# Fitting a nanobody to the helical face of an HMA domain

A surface that mixes leucines with histidines and acidic side chains poses a chemical problem: a binder must cover the nonpolar atoms while leaving the polar ones a partner or access to water. Our target, an HMA domain-containing protein from Bacteroidota, presents such a surface along its helices.

Target sequence: MVEVFKTNVREHHHAKLLVHHIHQNFCEYKANFDLDDCDNILRVKSSTGQVEATVLIDLLKELGFDAEVLPDE

Starting nanobody: EVQLVESGGGLVQPGGSLTLSCAASGFTGPISLMAWYRQAPGKKRELVAGITSGGFIVYMDSVKGRFTISRDNAKNSVYLQMNSLRAEDTAVYYCAALGREPGRYSLYWGQGTLVTVSS

Structure prediction before any mutation:
Amino acid sequence: MVEVFKTNVREHHHAKLLVHHIHQNFCEYKANFDLDDCDNILRVKSSTGQVEATVLIDLLKELGFDAEVLPDE
Amino acid sequence: EVQLVESGGGLVQPGGSLTLSCAASGFTGPISLMAWYRQAPGKKRELVAGITSGGFIVYMDSVKGRFTISRDNAKNSVYLQMNSLRAEDTAVYYCAALGREPGRYSLYWGQGTLVTVSS
């Protein structure tokens, strides 16, 4: 499963910290940011099941960012 | 009763050095991330450096090569060695620690320690 989030993460050092934290705490997830996108996109793929979008949104909010699941188009 | 106690701030001349320390207590589980933030007058609080429990480190661009973050997991402590200090580094520095609970995260803050870089 893949979840895509719109975020307000703009700086590369924030993105690197978040990706590494996600990989460390969710061993089945692969995450990346596309900061060239106007929505500062976070993509998370789970190799085994669903992505826990609510927990990831909470993580970003606690660190001072915003995130929401991007609706399918 | 989670507590974060910072120390090591003070007045220093440009080009000088300081070491900030932060000791965390009261956490019942692992601290997944420890970090230093700073807030200068009239500016937003910004991430200076962060270190994960696994040892992955990030720095904001303006401090890279001058500041070094380190962590002692046995003491639940994080340190910031600040070298080649500049006037723009003047700020209140805050220690932060991220705790993981089932299904959520909580970020805890210290009260801050003032660093002033002035000739």
């Amino acid at each position: 499963m893949v979840e895509v989030f719109k975020t307000n993460v703009r700086e590369h050092h924030h993105a690197k910290l978040l990706v590494h934290h996600i990989h460390q705490n969710f061993c089945e997830y692969k995450a990346n940011f596309d900061l060239d996108d106007c929505d500062n996109i976070l993509r998370v793929k789970s190799s085994t099941g669903q992505v826990e979008a609510t927990v990831l949104i909470d993580l970003l909010k606690e660190l001072g960012f915003d995130a929401e699941v991007l609706p399918d188009e | 009763e989670v507590q974060l106690v910072e120390s090591g701030g003070g007045l220093v001349q440009p080009g000088g050095s300081l070491t900030l320390s932060c000791a965390a207590s009261g956490f019942t589980g692992p601290i997944s991330l420890m970090a230093w933030y700073r807030q200068a007058p009239g500016k937003k609080r910004e991430l200076v450096a962060g270190i994960t429990s696994g040892g992955f480190i990030v720095y904001m661009d303006s401090v890279k090569g001058r500041f070094t973050i380190s962590r002692d997991n046995a003491k639940n402590s994080v340190y910031l060695q600040m070298n080649s200090l500049r006037a723009e580094d003047t700020a209140v520095y805050y220690c932060a620690a991220l705790g993981r609970e089932p299904g959520r995260y909580s970020l805890y803050w210290g009260q801050g320690t003032l660093v002033t870089v002035s000739s």

Every structure and binding effect described here is computed, and none is measured. Each step is compared with the parent sequence, meaning the best design so far. Residues are numbered sequentially along each chain, without an antibody numbering scheme.

## Step 1: G54D

With G54D, predicted binding comes out about equal to that of the parent sequence. In CDR2, Gly54 hydrogen-bonds through its backbone to target Gln24. Aspartate rests against Gln24 and bonds to target His20 instead, while binder Thr52 loses its own bond to Gln24. Gains and losses may cancel, and glycine stays.

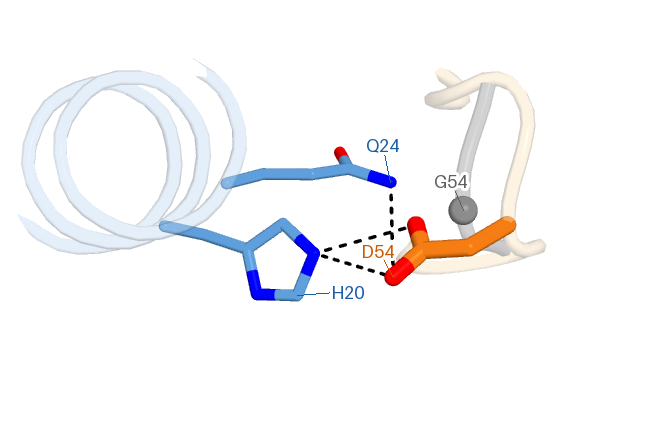
G54D beside target His20 and Gln24, with the old residue in gray, the new one in orange and the target's residues in blue. Dashes in these pictures mark polar contacts in a single prediction; only those that persist from model to model count as bonds in the text.

## Step 2: V58F

With V58F applied, binding is predicted to be reduced. Val58 of CDR2 lies against target Leu17, a natural pairing of aliphatic groups. The mutant yields no reliable complex, so we can only infer that the ring is too large. Valine stays.

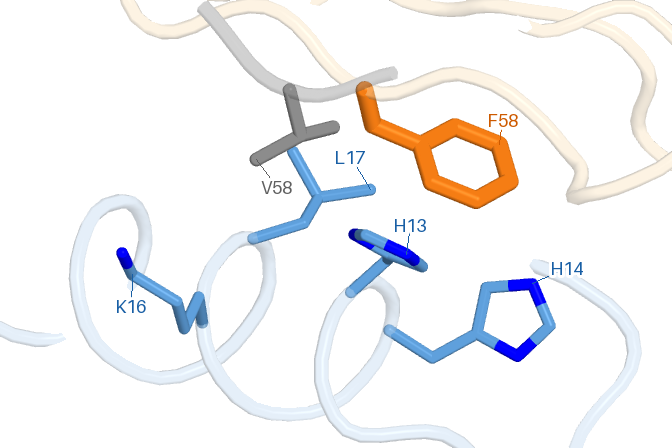
V58F with target His13, His14, Lys16 and Leu17.

## Step 3: S32Q

The predicted effect of S32Q is weaker binding. Ser32 in CDR1 touches target His21 and hydrogen-bonds to it. Glutamine carries its polar group farther out, perhaps too far for that partner, but its placement is uncertain. The mutation is dropped.

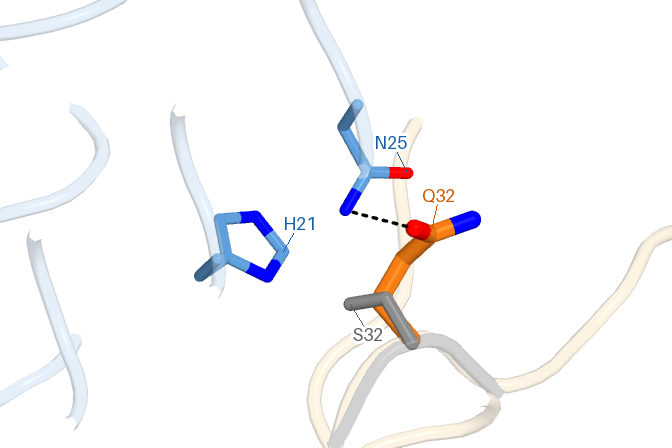
S32Q with target His21 and Asn25.

## Step 4: V58Y

The binder is changed by V58Y, and modelled binding is impaired. No dependable structure shows what replaces the contact between valine and target Leu17. Tyrosine fares like phenylalanine, which again suggests limited room, and it is set aside.

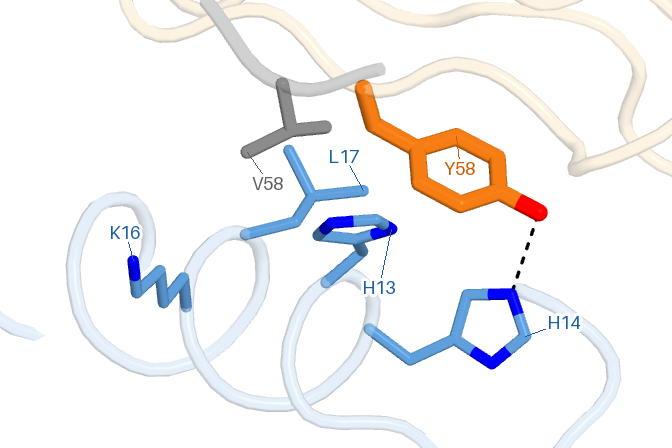
V58Y near target His13, His14, Lys16 and Leu17.

## Step 5: T52L/G54D/E101R

With T52L/G54D/E101R, computed binding comes out level with the parent sequence. Leu52 trades threonine's hydrogen bond to target Gln24 for packing against Leu17, His20 and His21, and Asp54 bonds to target His20. CDR3 position 101 has no lasting contact before or after. Binder Asp61 now approaches target Glu11, a repulsion that may offset the added packing. None of the three is kept.

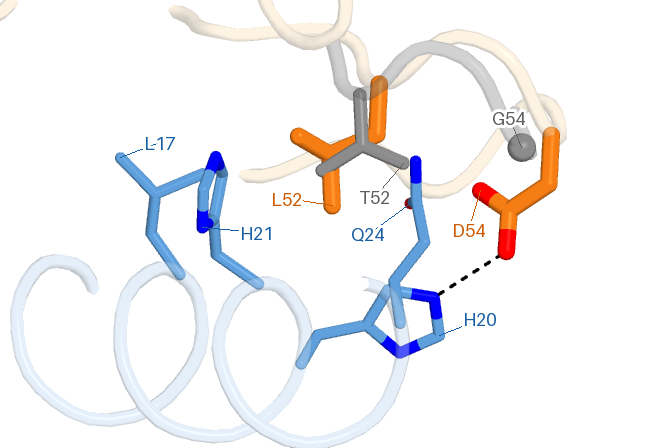
T52L/G54D with target Leu17, His20, His21 and Gln24.

## Step 6: I57A

With I57A applied, binding is expected to be enhanced. Neither residue at this CDR2 position steadily touches the target, so direct contacts do not explain the gain. Other binder residues adjust: Thr52 meets target His20, Val58 meets target His13, and Leu33 exchanges target Leu63 for His21, from which binder Ser32 withdraws. Ala57 enters the parent sequence.

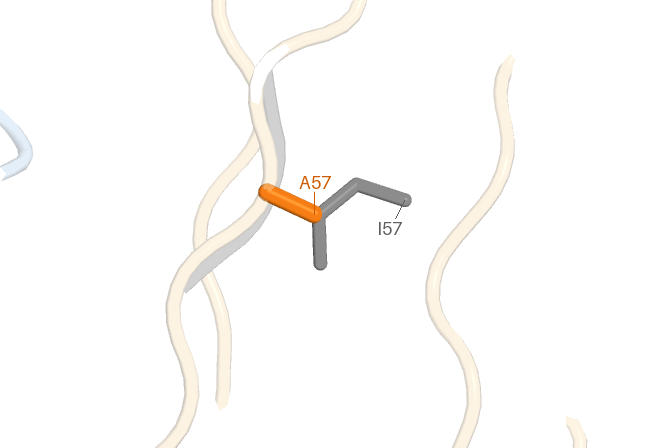
I57A, with no target residue near enough to be drawn.

## Step 7: L107D

The predicted effect of L107D is much weaker binding. Leu107 in CDR3 lies against target Glu62 and Leu63, with a backbone hydrogen bond to Glu62. The mutant cannot be placed reliably, but aspartate would remove nonpolar surface and bring negative charge toward a glutamate. Leucine stays.

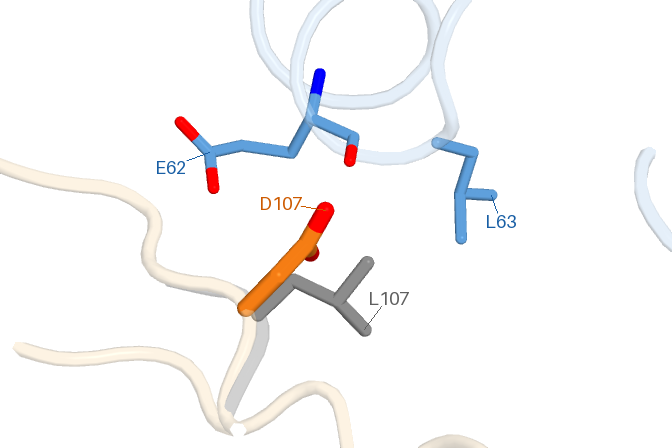
L107D laid onto the parent's pose, with target Glu62 and Leu63.

## Step 8: G50Y/S53H/R104K

The binder is changed by G50Y/S53H/R104K, and a large predicted impairment follows. In the parent, Gly50 grazes target Leu17, Ser53 bonds to target Gln24, and Arg104 brushes target Asp58. Crowding by tyrosine or loss of the serine bond could each disturb CDR2, but without a trustworthy complex or single mutants the cause remains open. All three are dropped.

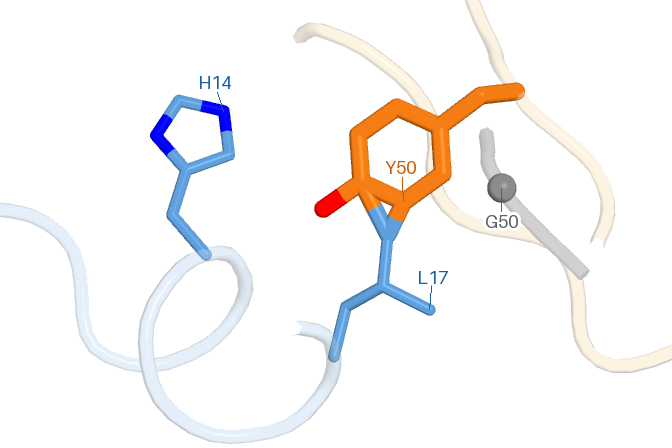
G50Y with target His14 and Leu17.

## Step 9: G54D

With G54D, now alongside Ala57, predicted binding comes out about equal to the parent's. Aspartate contacts target His20 and Gln24 and bonds to the histidine, while binder positions 52 and 54 both lose their bonds to Gln24. This again looks like an even exchange, and the parent is unchanged.

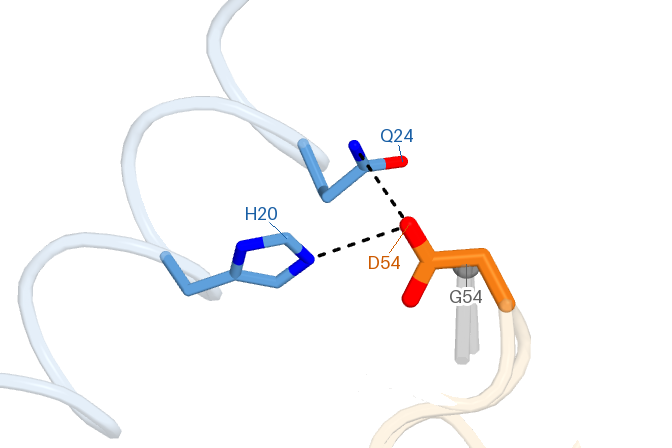
G54D with target His20 and Gln24.

## Step 10: Y105I

With Y105I applied, modelled binding is sharply reduced. Tyr105 in CDR3 spans target His21, Val55, Leu59 and Glu62, and its backbone bonds to target Asp58. The mutant has no convincing bound arrangement. A short, branched side chain probably cannot bridge the helices as the ring does, and tyrosine is retained.

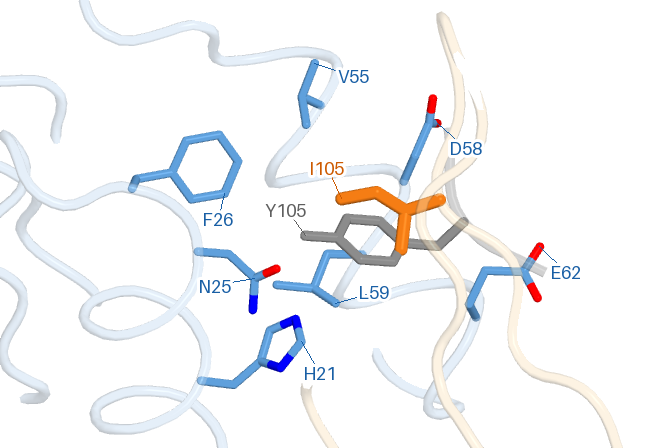
Y105I with target His21, Asn25, Phe26, Val55, Asp58, Leu59 and Glu62.

## Step 11: V58T

The expected effect of V58T is neither stronger nor weaker binding. Threonine preserves valine's contacts with target His13 and Leu17 and loses the one with Lys16. The two side chains have nearly the same shape, suggesting that size matters more here than strict hydrophobicity. The parent keeps valine.

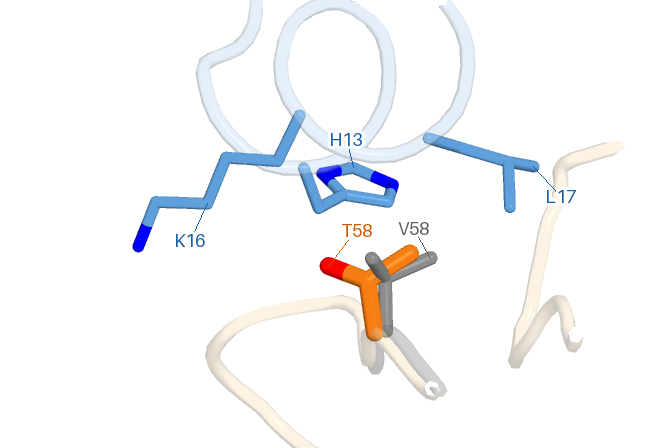
V58T with target His13, Lys16 and Leu17.

## Step 12: S32L

The binder is changed by S32L, and predicted binding is enhanced. In this parent, Ser32 only skims target His21 and Asn25, whereas leucine settles against His21. Binder Leu33 also regains target Leu63, while Arg100 eases away from target Phe26. Since glutamine fared worse earlier, nonpolar contact with the histidine ring is a likelier explanation than length alone. Leu32 is carried forward.

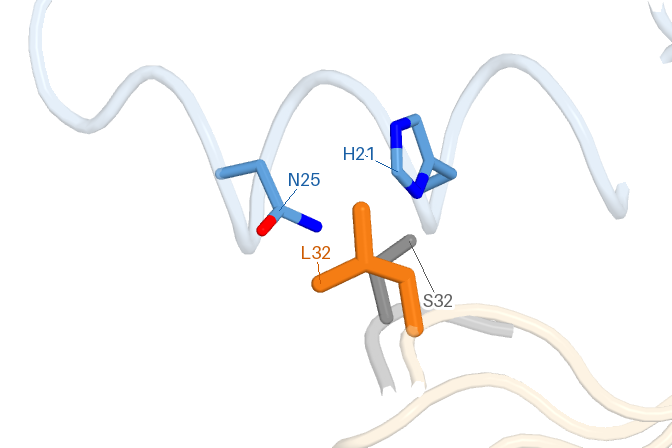
S32L with target His21 and Asn25.

## Step 13: R100N/S106D/L107Y

With R100N/S106D/L107Y, computed binding comes out far weaker than for the parent sequence. Before these CDR3 mutations, Arg100 and Ser106 lightly touch target Phe26 and Glu62, respectively, and Leu107 engages target Glu62 and Leu63. The new interface is uncertain. Asp106 might repel the glutamate, or Tyr107 might be too bulky. The set is discarded.

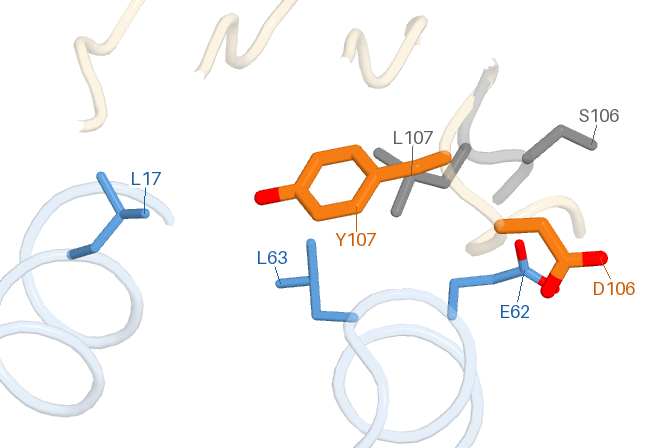
S106D/L107Y laid onto the parent's pose, with target Leu17, Glu62 and Leu63.

## Step 14: T52L/G54D/V58A

With T52L/G54D/V58A applied, binding is predicted to improve. Leu52 gives up the bond to target Gln24 but covers His20 and His21, while Asp54 bonds to both target His20 and Gln24. Ala58 still reaches target His13 and Leu17, and binder Phe56 gains contact with that leucine, although binder Leu33 loses some packing.

The same mutations at 52 and 54 brought no net gain in step 5, but both the parent and the third mutation differ, so alanine cannot take sole credit. All three are kept.

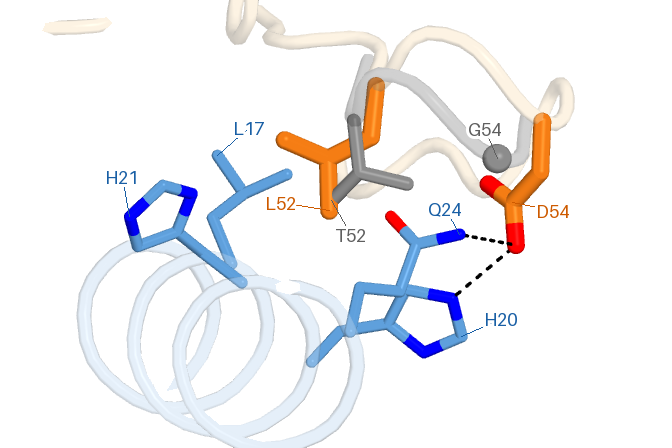
T52L/G54D near target Leu17, His20, His21 and Gln24.

## Step 15: L52S/P102R/L107I

The computed effect of L52S/P102R/L107I is stronger binding. Ser52 surrenders leucine's packing and only grazes target His20 and Gln24, while position 102 has no steady contact either way. Ile107 keeps its packing and backbone bond with target Glu62 but loses Leu63.

Elsewhere, binder Ser53 gains a bond to target Gln24, Tyr105 adds packing against target Asp58, and Leu33 loosens from target Leu17. These mixed changes do not clearly explain the gain. The three mutations join the parent sequence together.

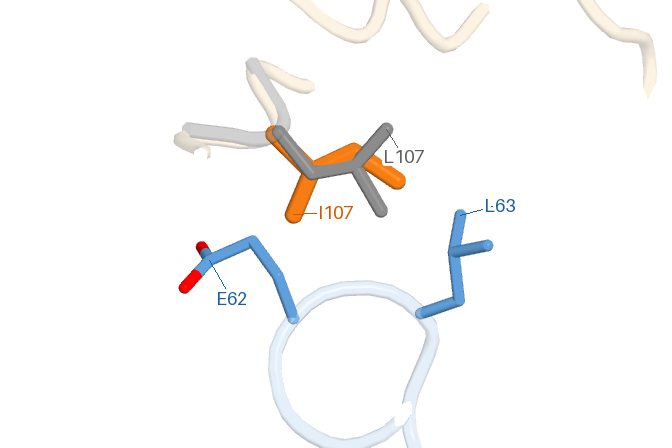
L107I with target Glu62 and Leu63.

## Step 16: L33R

The binder is changed by L33R, and modelled binding is severely impaired. Leu33 of CDR1 now makes only glancing contact with target Leu17, His21 and Leu63, yet its replacement leaves no credible complex. A long, charged side chain presumably fits poorly in these largely nonpolar surroundings. Leucine stays.

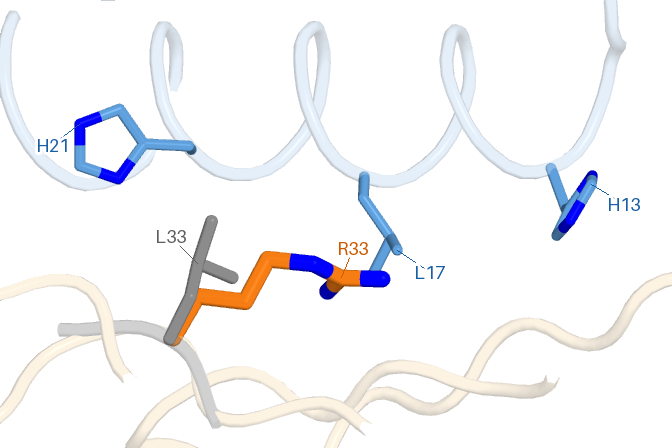
L33R laid onto the parent's pose, with target His13, Leu17 and His21.

## Step 17: L33S/I51L/G103M

With L33S/I51L/G103M, predicted binding comes out far weaker. The original contacts are all light: Leu33 and Ile51 lie near target Leu17, and Gly103 near target Asp58. The mutant's position is unresolved. Serine may leave a nonpolar space unfilled, though the other mutations could also reshape CDR2 or CDR3. None is kept.

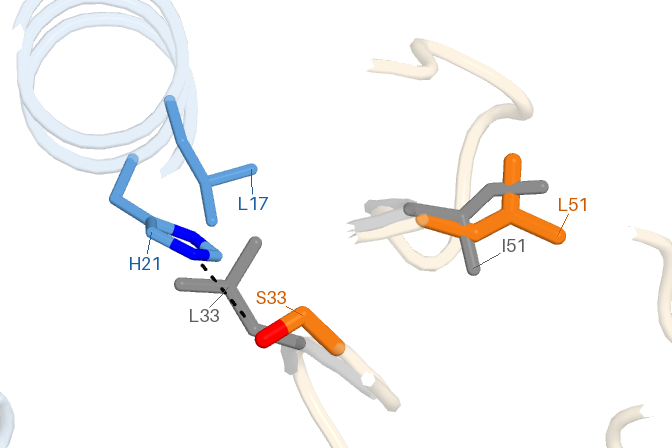
L33S/I51L with target Leu17 and His21.

## Step 18: S53M/A58F/Y59T

With S53M/A58F/Y59T applied, binding is expected to be greatly reduced. In the parent's CDR2, Ser53 bonds to target Gln24, Ala58 sits against target His13 and Leu17, and Tyr59 brushes that histidine. No reliable complex emerges. Methionine lacks serine's hydroxyl, and phenylalanine repeats the bulk tried in steps 2 and 4, so either could contribute. The parent sequence stands.

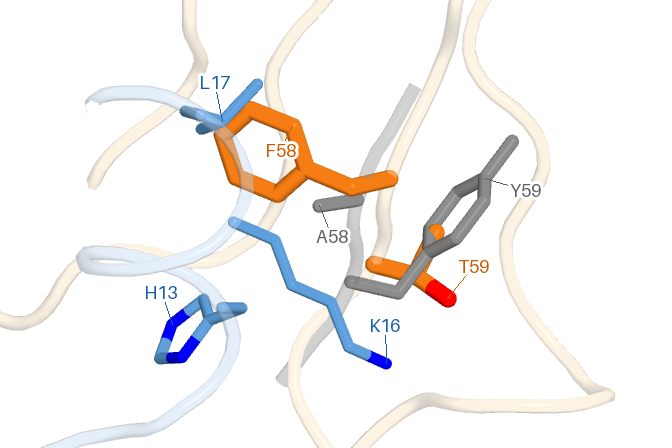
A58F/Y59T laid onto the parent's pose, with target His13, Lys16 and Leu17.

## The resulting design

The best design is the one from step 15, which carries S32L/T52S/G54D/I57A/V58A/P102R/L107I relative to the start. Its predicted binding is far stronger than the starting nanobody's, and its interface is modelled with confidence.

Final sequence: EVQLVESGGGLVQPGGSLTLSCAASGFTGPILLMAWYRQAPGKKRELVAGISSDGFAAYMDSVKGRFTISRDNAKNSVYLQMNSLRAEDTAVYYCAALGRERGRYSIYWGQGTLVTVSS

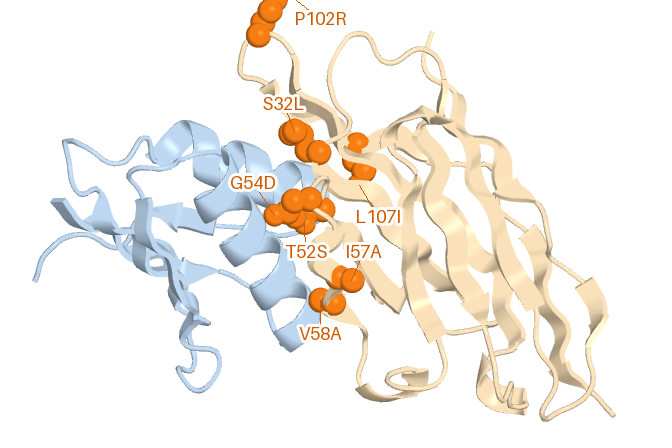
The final complex, with the target in pale blue, the binder in pale orange and side chains that differ from the start as orange spheres.

## What this target wants from a binder

The predictions favor nonpolar cover for the target's leucines and histidine rings. Binder Tyr105 bridges target His21 and the helix bearing Asp58, Leu59 and Glu62, and isoleucine is a poor substitute. Binder Phe56 covers target Lys16, Leu17 and His20, while leucine at binder position 32 suits target His21. Framework Leu47 and Met60 meet target His13, and binder Leu98 meets target Leu63.

Hydrogen bonds accompany this packing: binder Ser53 to target Gln24, Asp54 to target His20, and the backbone at 107 to target Glu62. Aspartate at 54 is about neutral on its own, so a new hydrogen bond should be weighed against those it displaces.

On the binder, the predictions also favor alanine over isoleucine at 57, a compact residue at 58, leucine or isoleucine at 107, and leucine at 33 even when its contacts look slight. They argue against aromatic rings at 58, glutamine at 32, arginine at 33, and acidic side chains beside target Glu62.